Student: The target is a response regulator from Caulobacteraceae: MAVIAEEDVPSDPGRTLRVLAAEDHPVNRQVLTLLLGQVGIVPHIVEDGQQAVQAWRDGAVDGPWDLILMDVQMPVMDGPTAARLIREAERTGGCARVPIIALTANVMTHQLDDYRQAGMDGFVAKPIQVEALLSGIETALARRDAATPVARAAV

The starting minibinder is: NARKLFIQLLEILQEVLEYLSEEDNEKLVKAQEKIENKEDQKEFAKFLKKIGEKYKEEYPDMPEFQELKDIAEELIKELEKELEENQ

Backbone model:
């Protein structure tokens, strides 16, 4: 497969995606920052699921997140637990569903089903390949856009 | 091209992080913070080339350290070429 070209970036460079990422390992946080930087994305990175839930809540003030990249295994609060809390808060608060992509070394079928049941919309296998990361992001954003019909779908 | 090689370098780096000493991890963090342009990418690649050289002797069963060195060398060469063309 070809390396991701600049034109494959999910959004207009002048309207940068607001990406929240949760990753507990300090060097992995920086690798993720640099990989996303190669495709024009500057993430806000937090260190665990509790911080991810809090940053998602704070987004109501600073502007909603376009996407969450959520490591599955983290101390304090793991990714699936954080995803469930965000989904519950979205439902009770009437907020739009934010795309959540699991970052996981575990791609066994039952594990992927668990992530889906927690409310994660997709996954990217670790170690992260940039092509898979961008493909996962594009898929998640496309599902969001299809699931959030504007006036033309209401009749 | 240099962008593709830089991405490959970052992808391989993930596979070796747990084997690096705490001191080298701290140096890695500092090196990554300086990356703003192609010259910074070249200096980062030089750092990773040294990491590959240092650790391939300690972990001979891990081809990733040799691969890190080889990709870093190729990236340095390609970045030098691109910097000359853009100057």
């Amino acid at each position: 497969m070809a390396v991701i070209a600049e034109e494959d970036v999910p959004s207009d460079p002048g309207r940068t995606l607001r990406v929240l990422a949760a990753e507990d390992h300090p060097v992995n946080r920086q690798v993720l920052t640099l990989l996303l930087g190669q495709v024009g994305i500057v993430p806000h990175i937090v260190e665990d699921g509790q911080q991810a839930v809090q940053a998602w809540r704070d987004g109501a003030v600073d502007g909603p997140w376009d996407l969450i990249l959520m490591d599955v295994q983290m101390p304090v609060m793991d990714g699936p637990t954080a995803a469930r809390l965000i989904r519950e808060a979205e439902r009770t608060g009437g907020c739009a569903r934010v795309p959540i992509i699991a970052l996981t070394a575990n791609v066994m079928t039952h594990q992927l089903d668990d992530y889906r049941q927690a409310g994660m919309d997709g996954f990217v296998a670790k170690p992260i390949q940039v092509e898979a990361l961008l493909s996962g992001i594009e898929t998640a954003l496309a599902r969001r856009d299809a699931a959030t019909p504007v006036a033309r779908a209401a009749v | 091209n240099a962008r593709k090689l830089f991405i490959q370098l970052l992808e391989i780096l993930q596979e070796v992080l747990e084997y690096l000493s705490e001191e080298d991890n701290e140096k890695l963090v500092k090196a990554q913070e300086k990356i703003e342009n192609k010259e910074d990418q070249k200096e980062f690649a030089k750092f990773l080339k040294k990491i590959g050289e240092k650790y391939k002797e300690e972990y001979p069963d891990m081809p990733e350290f040799q691969e890190l060195k080889d990709i870093a060398e190729e990236l340095i060469k390609e970045l030098e070429k691109e910097l000359e063309e853009n100057q």

Tutor: All structures and binding outcomes here are computed predictions, not measurements.

Student: What does p.Glu33Lys do in the binder's second helix?

Tutor: It brings a large predicted gain and becomes the reference. Glu33 only grazes the target's Gln30, whereas lysine rests against it. Better contact or removal of the negative charge may be responsible.

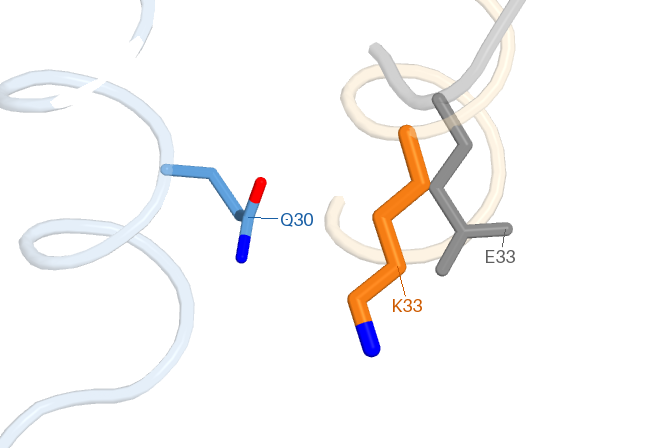
The site of p.Glu33Lys beside target Gln30, with the old side chain gray, the new one orange and target residues blue. These views use one predicted model apiece and draw its polar contacts as dashes; the text follows the consensus of the predictions, so the two can differ.

Student: And p.Gln14Glu, in the first helix?

Tutor: Predicted binding is sharply reduced. Gln14 touches the target's Val31, Pro127 and Ile128 and hydrogen-bonds to the Ile128 backbone. Glutamate keeps that bond but loses Val31, while binder Ile35 loses target Leu34. The side chains are similar in shape, so placing a charge among nonpolar residues is the likely cost.

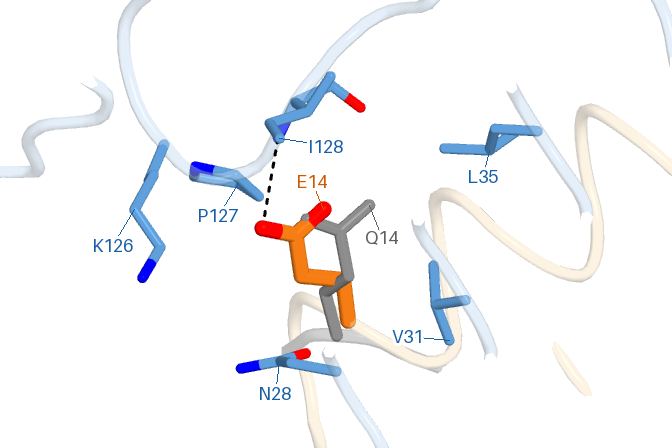
The p.Gln14Glu site with target Val31, Pro127 and Ile128.

Student: How does p.Phe6Tyr fare in the same helix?

Tutor: It scores far below the reference. Phe6 lies against target Leu34 and Gln38, but tyrosine keeps only Gln38. Binder Leu10 also loses target Val31, and Lys33 loses Gln30. The added hydroxyl may be awkward to accommodate, shifting the binder.

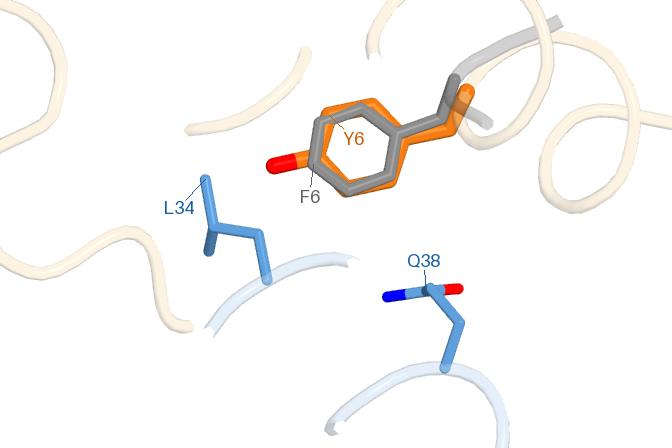
The p.Phe6Tyr site with target Leu34 and Gln38.

Student: What about p.Ile7Val/p.Gln14Asp, both in the first helix?

Tutor: The predicted loss is large, and the binder cannot be placed reliably. In the reference, Ile7 meets target Leu35, Gln38 and Val130. Both substitutions shorten contacting side chains, and aspartate again puts a charge at position 14, but their effects cannot be separated.

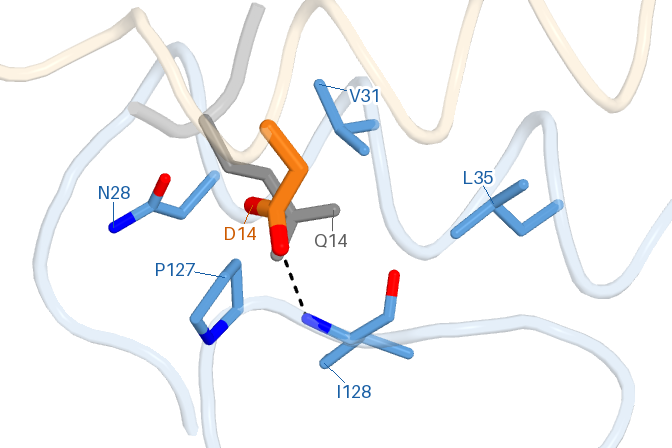
The p.Gln14Asp site with target Val31, Pro127 and Ile128.

Student: Further along that helix, what does p.Leu17Val do?

Tutor: Predicted binding is improved, making this the new reference. Leucine touches target His25, Val27 and Asn28, while valine keeps His25 and Val27. A smaller nonpolar group may fit more comfortably, though the contacts alone do not explain the gain.

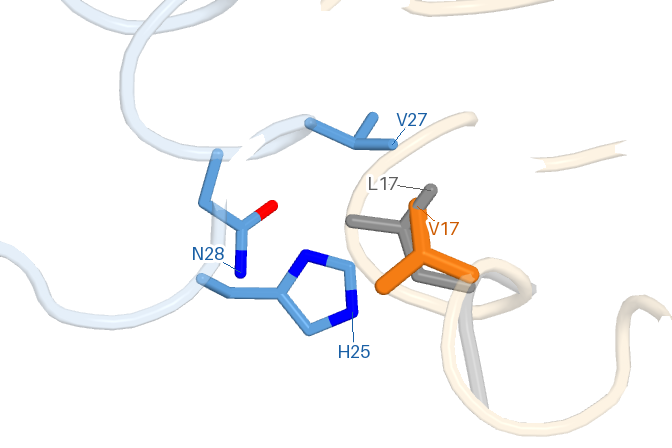
The p.Leu17Val site with target His25, Val27 and Asn28.

Student: What happens with p.Lys33Gln?

Tutor: Predicted binding is essentially unchanged, so lysine stays. Glutamine also rests against target Gln30. Positive charge therefore seems unnecessary, and the earlier gain may owe more to replacing glutamate.

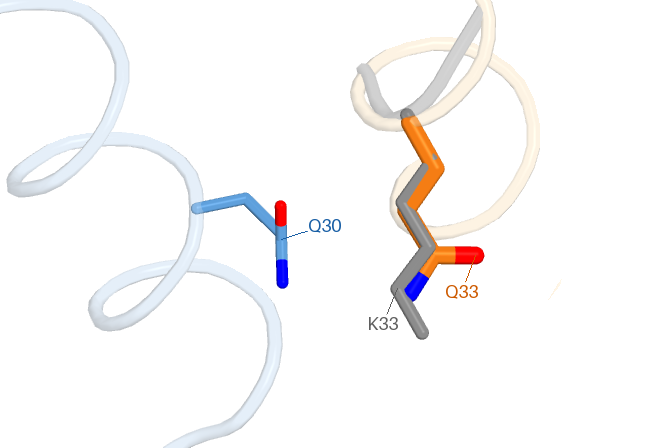
The p.Lys33Gln site with target Gln30.

Student: And p.Arg3Gln/p.Glu11Leu, in the first helix?

Tutor: This pair is predicted to impair binding severely, leaving no dependable model of the complex. Arg3 normally hydrogen-bonds to the backbone and side chain of target Gln38, while Glu11 touches Gln129 and bonds to the Val130 backbone. Glutamine has less reach than arginine, and leucine's side chain cannot hydrogen-bond, so either could be responsible.

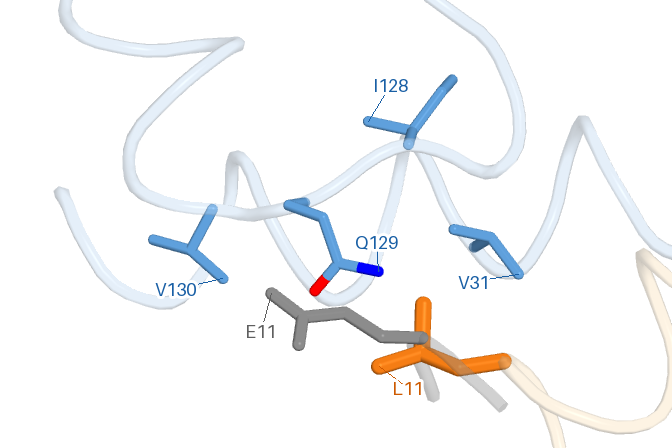
The p.Glu11Leu site with target Gln129 and Val130.

Student: How does p.Glu15Thr/p.Gln32Met do, with a substitution in each contacting helix?

Tutor: It gives a predicted gain, and both substitutions enter the reference. Thr15 touches target Pro127, as glutamate does. Met32 gives up glutamine's hydrogen bond to the target's Val27 backbone, keeps Gln30 and Leu34, and adds Val31. Binder Arg3 also settles against Gln38. Methionine plausibly suits that nonpolar patch, but this round cannot credit either substitution alone.

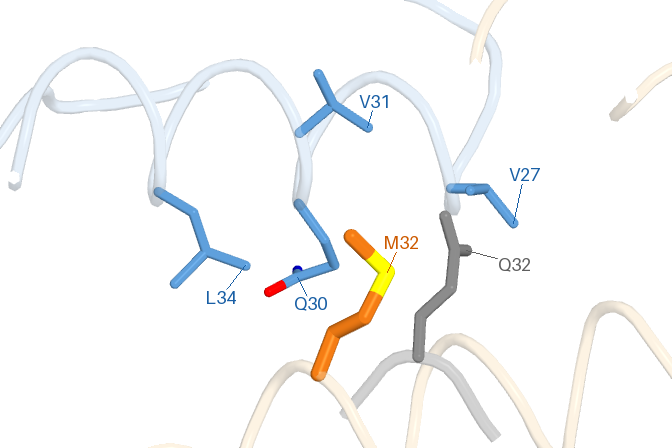
The p.Gln32Met site with target Val27, Gln30, Val31 and Leu34.

Student: What follows from p.Met32Leu/p.Phe47Met?

Tutor: It scores about level with the reference, which stays. Leu32 keeps target Gln30 and Leu34 but loses Val31, and binder Arg3 and Phe6 lose packing against Gln38. Position 47, in the third helix, makes no lasting target contact with either side chain. Reaching Val31 from position 32 appears dispensable.

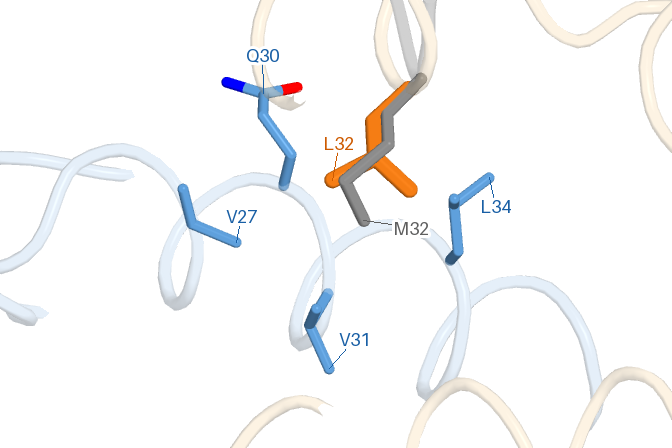
The p.Met32Leu site with target Gln30, Val31 and Leu34.

Student: What about p.Asn1Ser, at the binder's N-terminus?

Tutor: Predicted binding holds steady, and the substitution is not kept. Neither residue consistently touches the target. Binder Arg3 loses its packing against target Gln38, apparently at little cost.

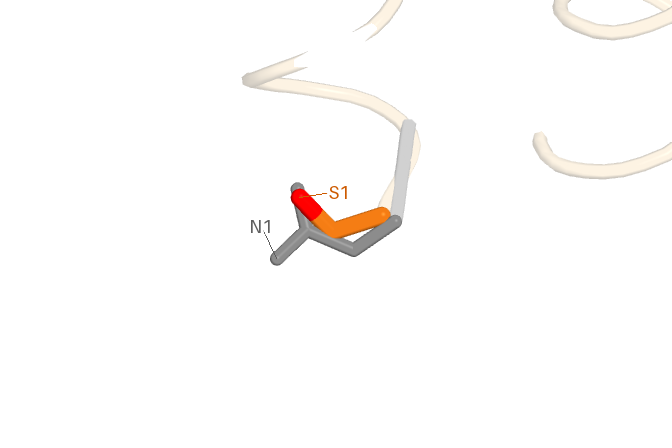
The p.Asn1Ser site, with no target residue near enough to show.

Student: And p.Phe6Leu?

Tutor: There is no appreciable predicted change, so Phe6 remains. Leucine only brushes target Gln38, where phenylalanine sits against it, while binder Ile7 gains target Leu35. An aromatic ring seems optional, and tyrosine's problem may be its polarity or extra length.

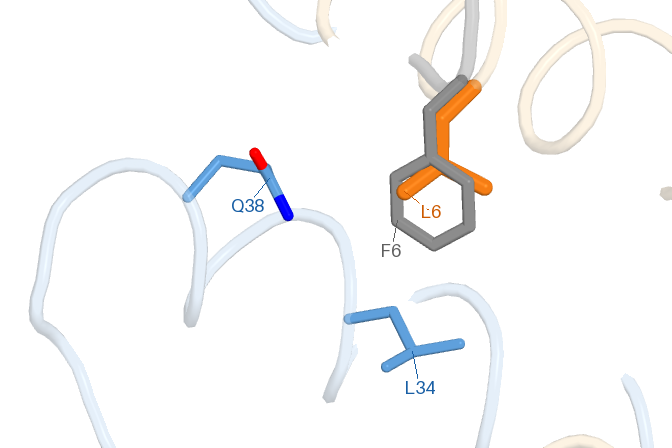
The p.Phe6Leu site with target Leu34 and Gln38.

Student: How does p.Leu13Tyr/p.Leu28Met compare?

Tutor: Predicted binding is reduced. Both leucines, in the first and second helices respectively, touch target Val27. Tyr13 keeps it and adds Val31, but Met28 has no stable target contact. Binder Met32 gains Val27, while Val17 loses His25. The pair may disturb the fit around Val27, though neither substitution is tested alone.

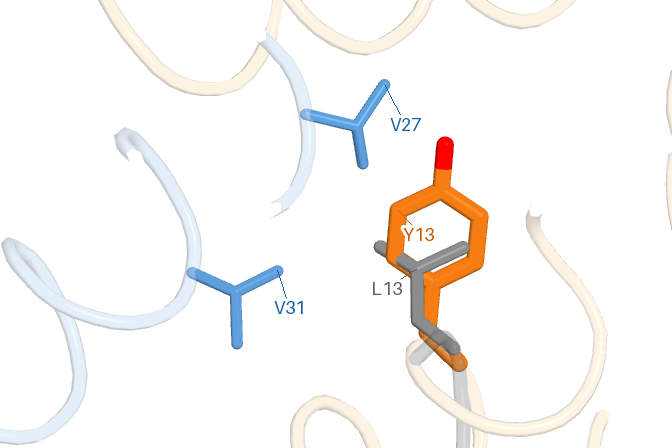
The p.Leu13Tyr site with target Val27 and Val31.

Student: What does p.Asn1Ser/p.Lys4Met do?

Tutor: It scores much like the reference and is not carried forward. Position 4, early in the first helix, makes no persistent target contact as lysine or methionine, and position 1 again makes none. Binder Arg3 once more loses its packing against target Gln38.

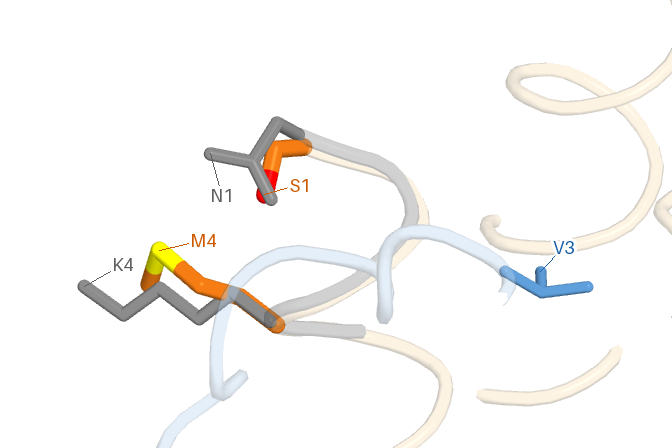
The p.Asn1Ser/p.Lys4Met sites with target Val3.

Student: And p.Lys4Met/p.Met32Leu?

Tutor: Predicted binding is about the same, so the reference stands. Met4 still has no regular target partner. Leu32 again keeps target Gln30 and Leu34 without Val31, and binder Arg3 and Phe6 lose packing against Gln38. This supports leucine as an alternative at position 32.

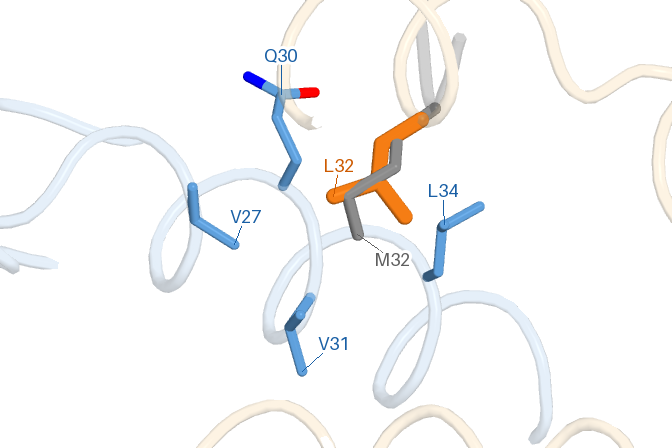
The p.Met32Leu site with target Gln30, Val31 and Leu34.

Student: What comes of p.Leu13Phe/p.Gln14Arg?

Tutor: The result is a large predicted loss. Phe13 adds target Val31 to its Val27 contact, but binder Leu28 loses Val27. Arg14 keeps Val31 and hydrogen-bonds to target Asn28, yet loses Pro127 and Ile128, including the backbone bond, and approaches the positively charged Lys126. Repulsion and lost anchoring are plausible causes, although the ring at position 13 may contribute.

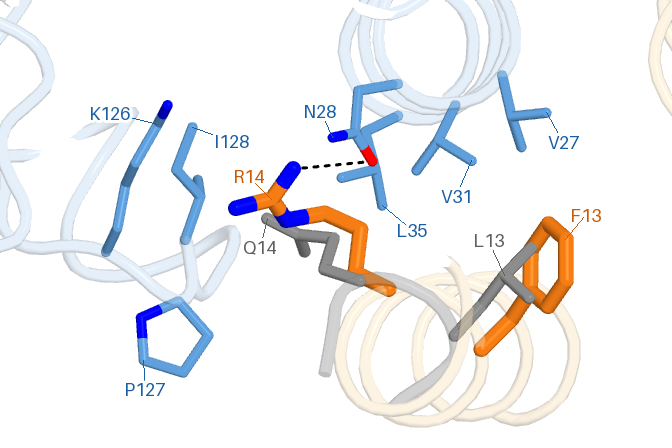
The p.Leu13Phe/p.Gln14Arg sites with target Val27, Asn28, Val31, Lys126, Pro127 and Ile128.

Student: Which design is best overall?

Tutor: The one carrying p.Glu15Thr/p.Leu17Val/p.Gln32Met/p.Glu33Lys. It scores far above the start, with a confidently predicted interface: NARKLFIQLLEILQTVVEYLSEEDNEKLVKAMKKIENKEDQKEFAKFLKKIGEKYKEEYPDMPEFQELKDIAEELIKELEKELEENQ

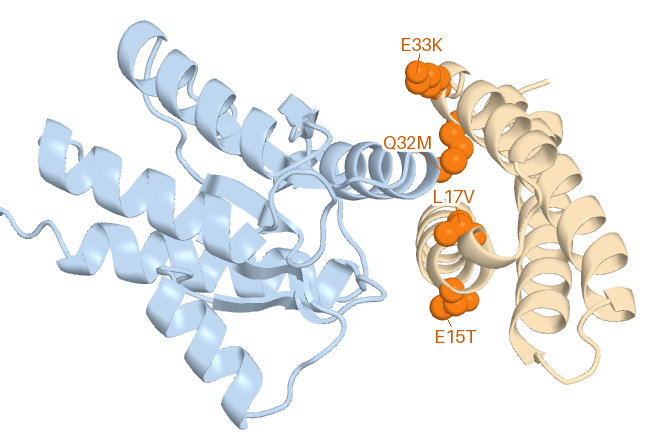
The final complex, with the target pale blue, the binder pale orange and side chains that differ from the start as orange spheres.

Student: What does this target want from a binder?

Tutor: The predictions favor nonpolar side chains along the target helix bearing Val27, Val31, Leu34 and Leu35. Binder Leu10, Leu13, Val17, Leu28 and Met32 cover that surface, with Asn25 and Val29 also touching Val27, and Ile7 meeting Gln38 and Val130. Valine is preferred to leucine at 17, methionine or leucine serves at 32, and phenylalanine or leucine at 6. Thr15 sits beside target Pro127, and lysine or glutamine suits position 33, facing Gln30.

They also favor keeping the hydrogen bonds from binder Arg3, Glu11 and Gln14 to the target backbone at Gln38, Val130 and Ile128 respectively, although only Gln14 is tested alone. Avoid charge at 14, tyrosine at 6 and glutamate at 33. Be wary of aromatic rings at 13, which lose ground in both pairings despite added contact. Positions 1, 4 and 47 show little predicted effect.